# Substitutions in a minibinder against nucleoside-triphosphatase HA346_02130

Target, nucleoside-triphosphatase HA346_02130: MKNLLITGRPGCGKTTLIKKILEGANLPIGGFYTEEIRERGARKGFRILTAEGKTGVLAHADFKGEPRVGKYGVNLKDFEKIAVLSMLEGLKKKKPIVVDEIGRMELFSEEFRRVLTRALDERIVIGTILMKSHEFADRIRERADVEVLLLTPDNEAEILNKVLASLNEKKSLNSEGRCEFF

Starting minibinder: MPPRRYFRLDENGGLYAYTEEDRAAGYVDIFLYLGDRDDPPPPIDAASTEISEAEADALVRAAFERWQRRRR

In silico complex, binder last:
């Protein structure tokens, strides 16, 4: 089983697809996804939502200081305490790990990079990854145990089915406690 | 809410994307398609041509296909 990472242009529906995967998976999943914070229609930042139901703020226009991506200050403390902790808990419990997104904001965290590398080595990551060139992300996309999937307007169902089929393979192994390839 | 706008960079065929609100605040996503990462990033004011969302999708798809062929 490979790690499955979805990429595409901004606004192509990556997070929506992640939510559909979580709804269809029907097994315990760790990790996190992100959503925009909007106030009166204007994007103000991004929040974190974990599989355990915890929430936090990844980045916000009102945050002062560093690091920043554009107008958004990045809240590394919340990100690590909430999102990275959920990844670690999923690793310990041998769950698939959802990561939305392996992106510029998240990659400021050394702890995230370390925990993500461990999760990738275990071949349990389902996630999204920025399309833009980035030293760390480029190395991830080049890994032999990573498959990168381009989300387009025409292939959402194909990607969804591929990811759910991969998760069902893992579920079968876990529920029977035997290693028989289906 | 102003829609996200897409621009093809005239020099290298890369892709910019932004909303006007984000750009006014100094934020522009600069998407180099999955190509050579050793190239310096283009400046925010690089010459560009506005394109449709469908054209941006095609640009991204073409860049991704070229990247996959080069990996082999």
């Amino acid at each position: 089983m490979k790690n499955l990472l979805i990429t595409g242009r901004p606004g192509c529906g990556k997070t929506t697809l992640i939510k559909k995967i979580l709804e269809g998976a029907n097994l315990p999943i760790g990790g996190f996804y992100t959503e925009e914070i909007r106030e009166r229609g204007a994007r103000k930042g991004f929040r974190i939502l974990t599989a355990e139901g915890k929430t936090g703020v990844l980045a916000h226009a009102d945050f002062k200081g560093e690091p920043r991506v554009g107008k958004y200050g990045v809240n590394l403390k919340d990100f690590e305490k909430i999102a990275v902790l959920s990844m670690l808990e999923g690793l310990k419990k041998k769950k698939p790990i959802v990561v939305d997104e392996i992106g510029r904001m998240e990659l400021f965290s050394e702890e995230f990079r370390r925990v993500l590398t461990r999760a990738l080595d275990e071949r349990i990551v389902i996630g999204t990854i920025l399309m833009k060139s980035h030293e760390f992300a480029d190395r991830i996309r080049e890994r032999a145990d990573v498959e990168v999937l381009l989300l387009t307007p025409d292939n959402e169902a194909e990607i969804l089915n591929k990811v759910l089929a991969s998760l069902n393979e893992k579920k079968s192994l876990n529920s029977e406690g035997r290693c028989e390839f289906f | 809410m102003p829609p996200r706008r897409y621009f093809r960079l005239d020099e290298n065929g890369g892709l910019y994307a932004y909303t006007e609100e984000d750009r006014a605040a100094g934020y522009v996503d600069i998407f180099l398609y999955l190509g050579d990462r050793d190239d310096p990033p283009p400046p925010i004011d690089a010459a560009s041509t506005e394109i449709s969302e469908a054209e941006a999708d095609a640009l991204v798809r073409a860049a991704f296909e070229r990247w996959q062929r080069r990996r082999r």

All structures were computed, and each substitution's effect was inferred from how a prediction model rated the interface, not from measurement.

## Round 1: Y to E at position 27, I to L at position 30, D to E at position 57

The variant carrying these three substitutions ranked worse than the starting design, which remained the running best.

In the starting design, binder loop residue Y27 lay against target V69 and G70 and hydrogen-bonded to target R104. Binder I30, in the third strand, only grazed target K132. Binder D57, in the second helix, formed a salt bridge with target R9 and rested against both R9 and P153. The variant could not be placed reliably on the target, so its contacts were unknown. Removing the aromatic ring or lengthening the acid could each have disturbed the fit, but the effects were not separable.

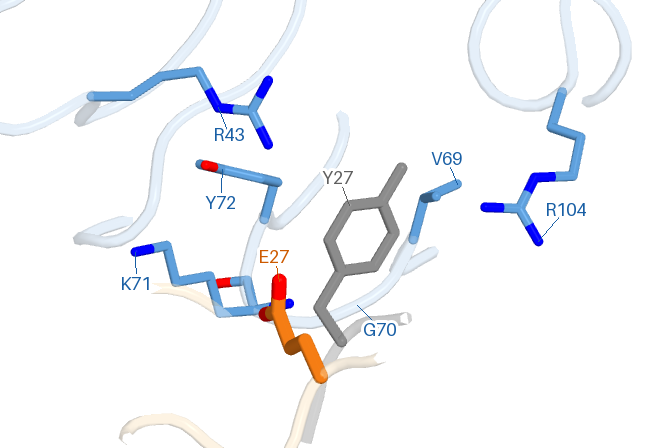
Y to E at binder position 27, overlaid on the earlier pose near target V69, G70 and R104, with the old side chain gray, the new one orange and target residues blue. Here and below, any dashes link polar atoms that lie close in one sampled model; a bond that most other predictions lack is treated as absent in the text.

## Round 2: M to I at position 1, D to Y at position 22, I to K at position 30

Together these substitutions were predicted to be severely damaging, and the starting design was kept.

The binder's N-terminal M1 had leaned on target R38, while I30 had made little contact. Binder D22, in the first helix, had formed salt bridges with target R43 and K71 and a hydrogen bond with Y72. The variant had no dependable pose. Tyrosine cannot supply the negative charge that suited this basic patch, which offered a plausible but unisolated cause.

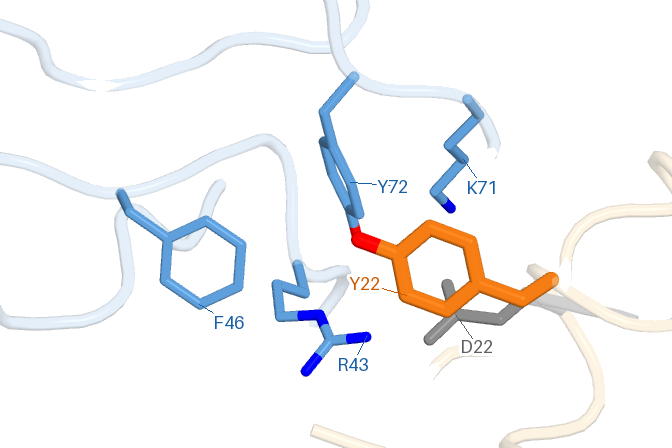
D to Y at binder position 22, overlaid on the earlier pose beside target R43, K71 and Y72.

## Round 3: L to I at position 32, D to S at position 57

This pair ranked far worse than the running best and was dropped.

Binder L32, in the third strand, had only brushed target M131 and K132, whereas D57 had paired with target R9. Serine is shorter and uncharged, so it could not have preserved that salt bridge, although isoleucine's branching might also have altered the strand's packing. The predicted complex was too uncertain to distinguish these explanations.

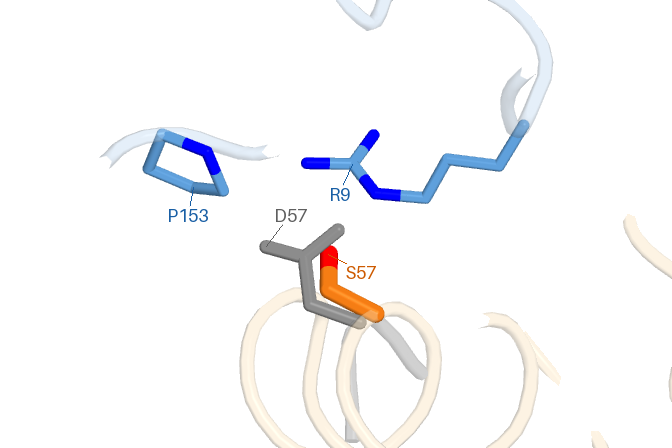
D to S at binder position 57, overlaid on the earlier pose with target R9 and P153.

## Round 4: F to L at position 64

Predicted binding was reduced by this single substitution, so phenylalanine stayed.

From the binder's second helix, F64 had covered target strand residues T7, V148 and L150. No trustworthy pose emerged with leucine. Since both side chains are hydrophobic, the result suggested that this largely nonpolar surface called for the size and flat face of an aromatic ring.

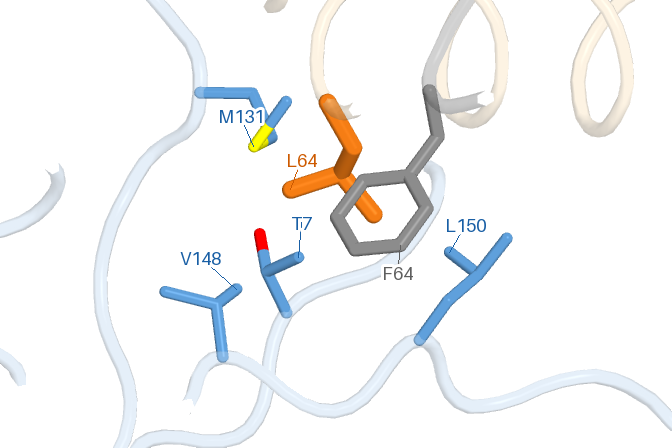
F to L at binder position 64, with target T7, M131, V148 and L150.

## Round 5: Y to F at position 27

The phenylalanine variant was far inferior by the score, leaving the starting design as the running best.

The substitution removed only the hydroxyl from binder Y27, the loop residue that had contacted target V69 and G70 and hydrogen-bonded to R104. The model then failed to settle on a pose. The hydroxyl evidently mattered in this design, perhaps because its hydrogen bond helped position the loop.

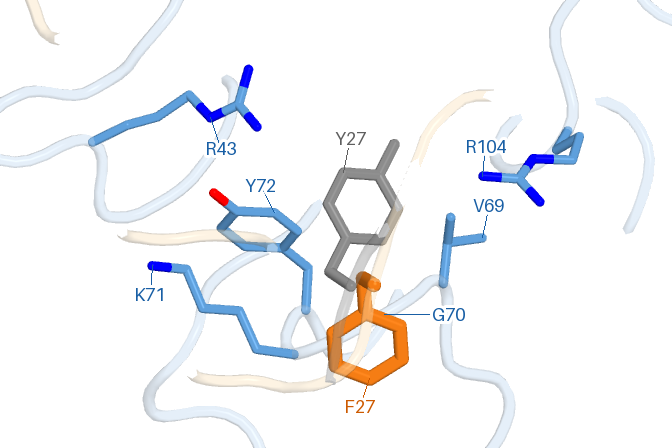
Y to F at binder position 27, overlaid on the earlier pose among target V69, G70, Y72 and R104.

## Round 6: A to L at position 25

Leucine was predicted to be advantageous, and the variant became the running best.

Binder A25, in the first helix, had touched target K71. L25 lay against both K71 and Y72, and its backbone hydrogen-bonded to that of K71. Nearby, binder E21 gained a salt bridge with target R38, along with packing against R43 and a hydrogen bond to its backbone. Binder R37 lost contact with target D138, and binder R61 stopped packing against target T152. The gain may have reflected a better seating of the first helix as much as the added hydrophobic surface.

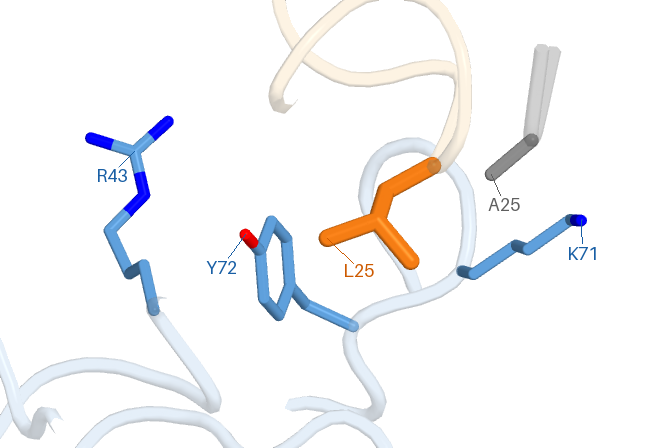
A to L at binder position 25, next to target R43, K71 and Y72.

## Round 7: F to Y at position 64

Tyrosine was predicted to be tolerated, ranking about level with the running best, and was not adopted.

Binder F64 had covered target T7, V148, L149 and L150. Y64 retained V148 and L150 and added a hydrogen bond to the V148 backbone, while binder R71 lost its hydrogen bond to the backbone of target R141. Gains and losses may have cancelled. Alongside the leucine result, this supported a preference for an aromatic ring.

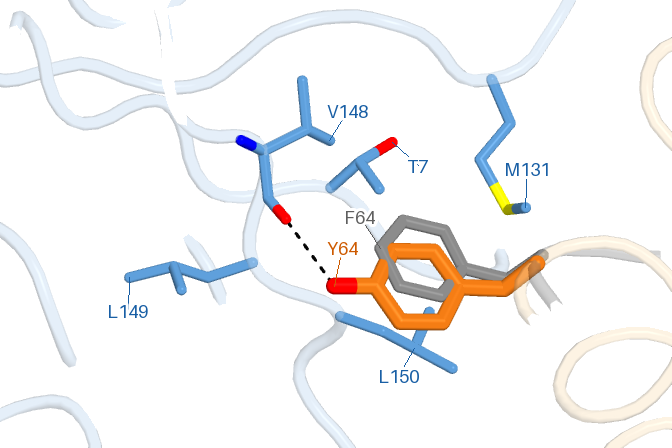
F to Y at binder position 64, with target T7, V148, L149 and L150.

## Round 8: L to A at position 25, R to I at position 61

Predicted binding improved with this pair, and both substitutions were carried forward.

Restored to alanine, binder position 25 kept its backbone hydrogen bond to target K71 and its packing against K71 and Y72, so that arrangement did not require leucine here. In the second helix, binder R61 had formed a salt bridge with target D154; I61 instead nestled against target L150 and T152. Binder M1 lost contact with target R38, and binder F64 with target T7. Extending the helix's hydrophobic face was a reasonable explanation, but isoleucine was not tested alone.

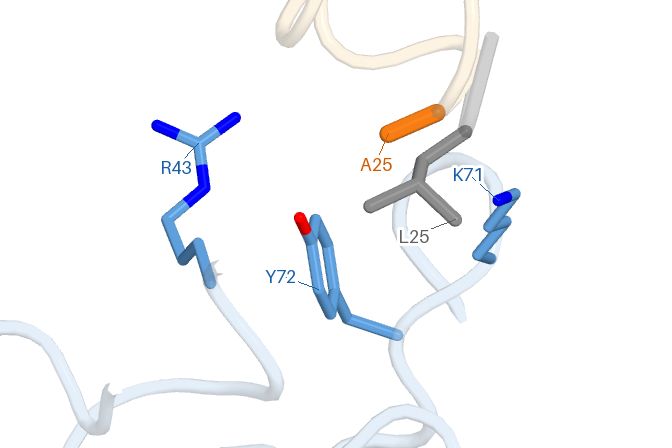
L to A at binder position 25, beside target R43, K71 and Y72.

## Round 9: A to E at position 25, F to Q at position 31, F to M at position 64

The combination ranked far below the running best and was discarded.

Binder E25 formed a salt bridge with target K71 but lacked alanine's backbone hydrogen bond and Y72 contact. In the third strand, binder F31 had rested on target K132, whereas Q31 merely skimmed M131, K132 and S133. Binder M64 reached only target L150, giving up V148 and L149. Elsewhere, binder Y27 lost target R104 and M105, and binder R71 its hydrogen bond to the target R141 backbone. The added salt bridge, and contacts from binder M1 to target R38 and binder L32 to target M131, apparently could not offset these losses.

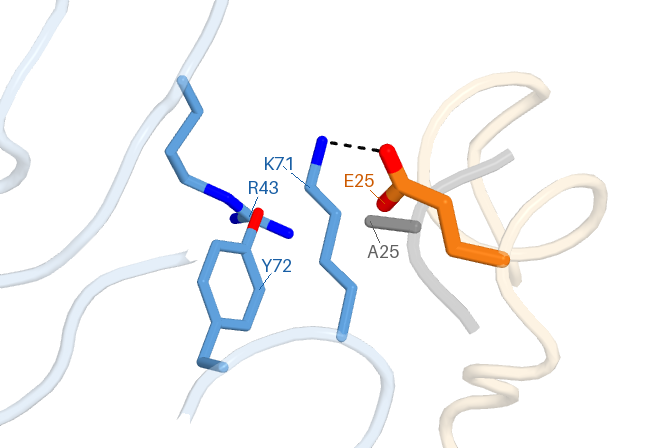
A to E at binder position 25, near target R43, K71 and Y72.

## Round 10: A to L at position 25, L to M at position 32

This variant was inferior by the score, and the running best stood.

Binder L25 made the same contacts with target K71 and Y72 as alanine had. Binder L32 had packed against target P10, but the more flexible M32 only grazed M131. Binder A17 also lost target P10 and binder Y27 lost target M105, though binder F64 regained target T7. Poorer coverage of P10 might have explained the decline, but neither substitution could be singled out.

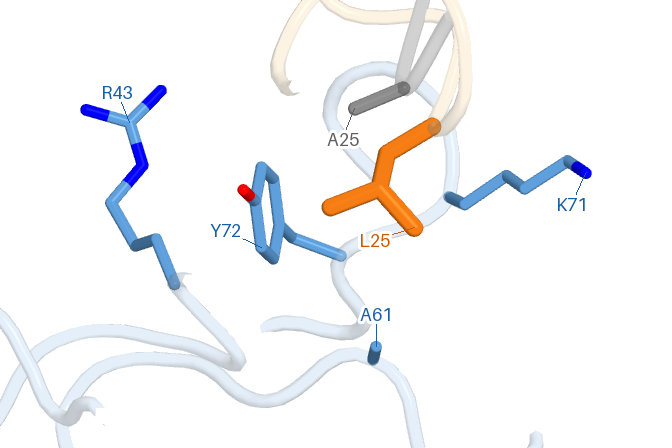
A to L at binder position 25, with target R43, A61, K71 and Y72.

## Round 11: A to L at position 25, D to E at position 29

Predicted binding was reduced, and neither substitution was kept.

Leucine again left the contacts of binder position 25 unchanged. Binder loop residue D29 had formed a salt bridge with target R104, while the longer E29 lay against target P10 instead. Binder Y27 lost target F46 and R104, and a hydrogen bond to the target P10 backbone passed from binder R4 to Y6. Glutamate preserved the charge but may have misplaced it; a cost from leucine could not be excluded.

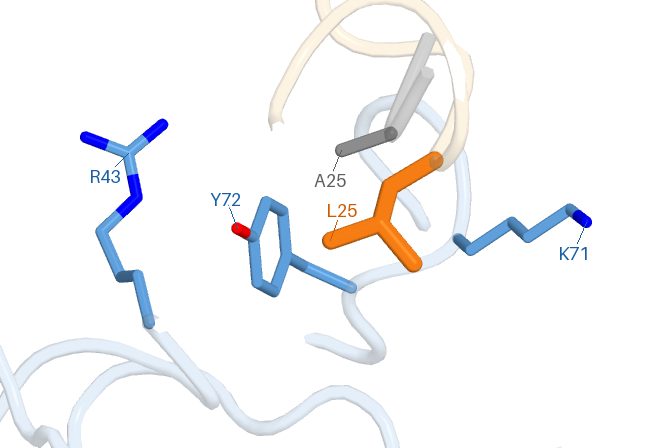
A to L at binder position 25, alongside target R43, K71 and Y72.

## Round 12: V to P at position 28, I to W at position 30, D to N at position 38

This variant ranked better and, with all three substitutions, became the running best.

In the binder's third strand, I30 had made no lasting target contact. W30 spread across target R9, P10 and M131 and hydrogen-bonded to the M131 backbone, interactions well suited to a broad indole ring with an NH donor. In the binder's loops, V28 had grazed target R104, while P28, like both D38 and N38, had no persistent contact. Binder A17 lost target P10, and binder Y27 lost target R43 and R104. Tryptophan offered the most visible explanation, but proline could also have helped by stiffening its loop, and no variant separated the substitutions.

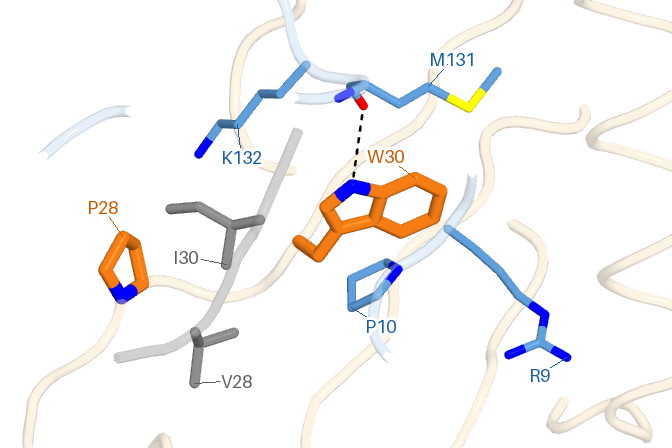
I to W at binder position 30 and V to P at position 28, with target R9, P10, M131 and K132.

## Round 13: E to D at position 21

The aspartate was predicted to be damaging, so glutamate was retained.

From the first helix, binder E21 had formed a salt bridge with target R38, packed against R43 and hydrogen-bonded to the R43 backbone. D21 kept the salt bridge and packing but lost the hydrogen bond, probably because it was one methylene shorter. Farther away, binder W30 lost its hydrogen bond to target M131 and binder F64 its contact with target L149, suggesting a small shift across the interface.

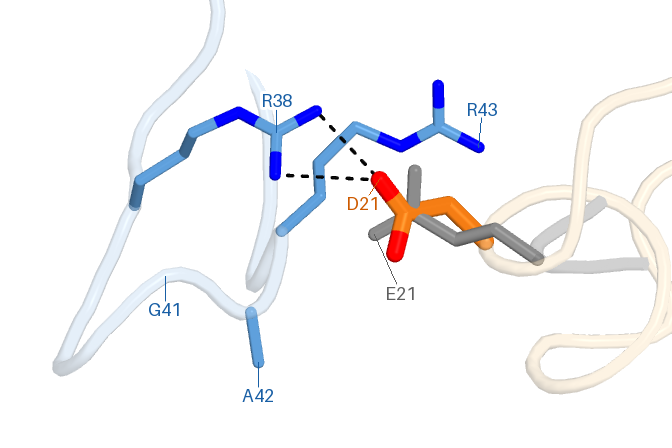
E to D at binder position 21, near target R38, G41, A42 and R43.

## Round 14: Y to H at position 6, R to A at position 71

These substitutions ranked far worse than the running best and were not carried forward.

Binder Y6, in the first strand, had packed against and hydrogen-bonded to target R9. Binder R71, at the end of the second helix, had hydrogen-bonded to the backbone of target R141, R143 and V146, a role that suits arginine's long reach and multiple donors. Neither H6 nor A71 maintained target contact. Binder R4 also lost its hold on target P10, and binder E21 its salt bridge with target R38. Either shortened side chain, or both, could have caused the drop.

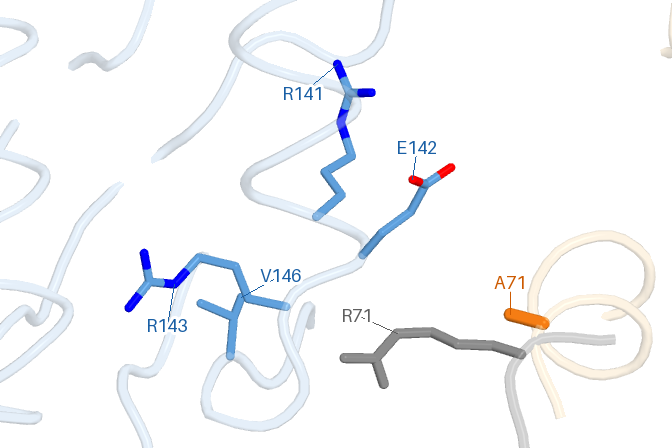
R to A at binder position 71, with target R141, E142, R143 and V146.

## Round 15: E to I at position 21, N to H at position 38, R to A at position 71

Predicted binding was greatly reduced, and the running best was unchanged.

Nonpolar I21 lost all of binder E21's interactions with target R38 and R43, and binder A71 again lost the backbone hydrogen bonds. Binder loop position 38 had no stable contact as either asparagine or histidine. Binder W30 lost target M131 and binder W67 its hydrogen bond to target E142, although binder L32 gained target K132. Removing polar anchors from both helices probably loosened the interface, but their separate costs were unresolved.

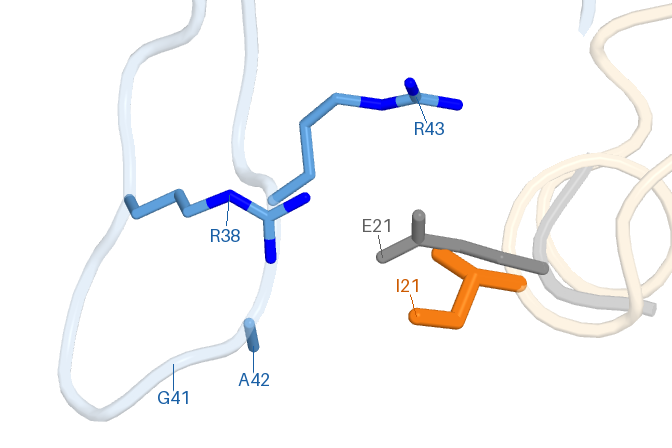
E to I at binder position 21, beside target R38, G41, A42 and R43.

## The final design

The best design overall came from round 12. It ranked far better than the start and had a confidently predicted interface. Its net substitutions were V to P at position 28, I to W at position 30, D to N at position 38 and R to I at position 61.

Final minibinder: MPPRRYFRLDENGGLYAYTEEDRAAGYPDWFLYLGDRNDPPPPIDAASTEISEAEADALVIAAFERWQRRRR

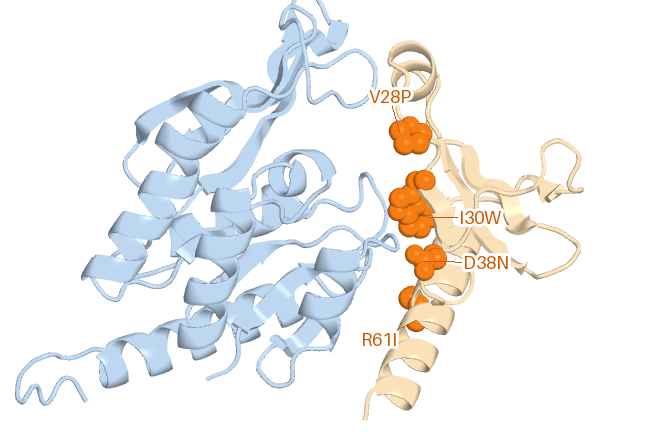
The whole final complex, with the target pale blue, the binder pale orange and side chains that differ from the start as orange spheres.

## What the predictions favored against this target

Along the binder's second helix, the predictions favored a hydrophobic face of V60, I61, F64 and W67 over the target surface around V148 and L150. Position 64 did best with an aromatic ring, either phenylalanine or tyrosine. Binder R71 finished this face with hydrogen bonds to the target backbone, and both variants that included alanine there fared much worse.

Around target R9 and P10, the favored arrangement combined binder acids E53 and D57, both paired with R9, with binder Y6, R4 and a large W30 reaching across to target M131. Support for these residues came from modelled contacts and combined substitutions.

At target R38 and R43, the predictions favored binder acids at positions 21 and 22, with glutamate's length preferred at 21. Alanine or leucine at binder position 25 allowed backbone pairing with target K71. Tyrosine was favored at binder position 27, where it finally packed against target F46, V69, Y72 and M105; its hydroxyl was tested only in the starting pose.

The clearest substitutions to avoid, each predicted to be damaging alone, were Y to F at position 27, F to L at position 64 and E to D at position 21. Each looked conservative, but the predictions favored preserving a side chain's reach, shape and hydrogen-bonding groups as well as its charge or hydrophobicity.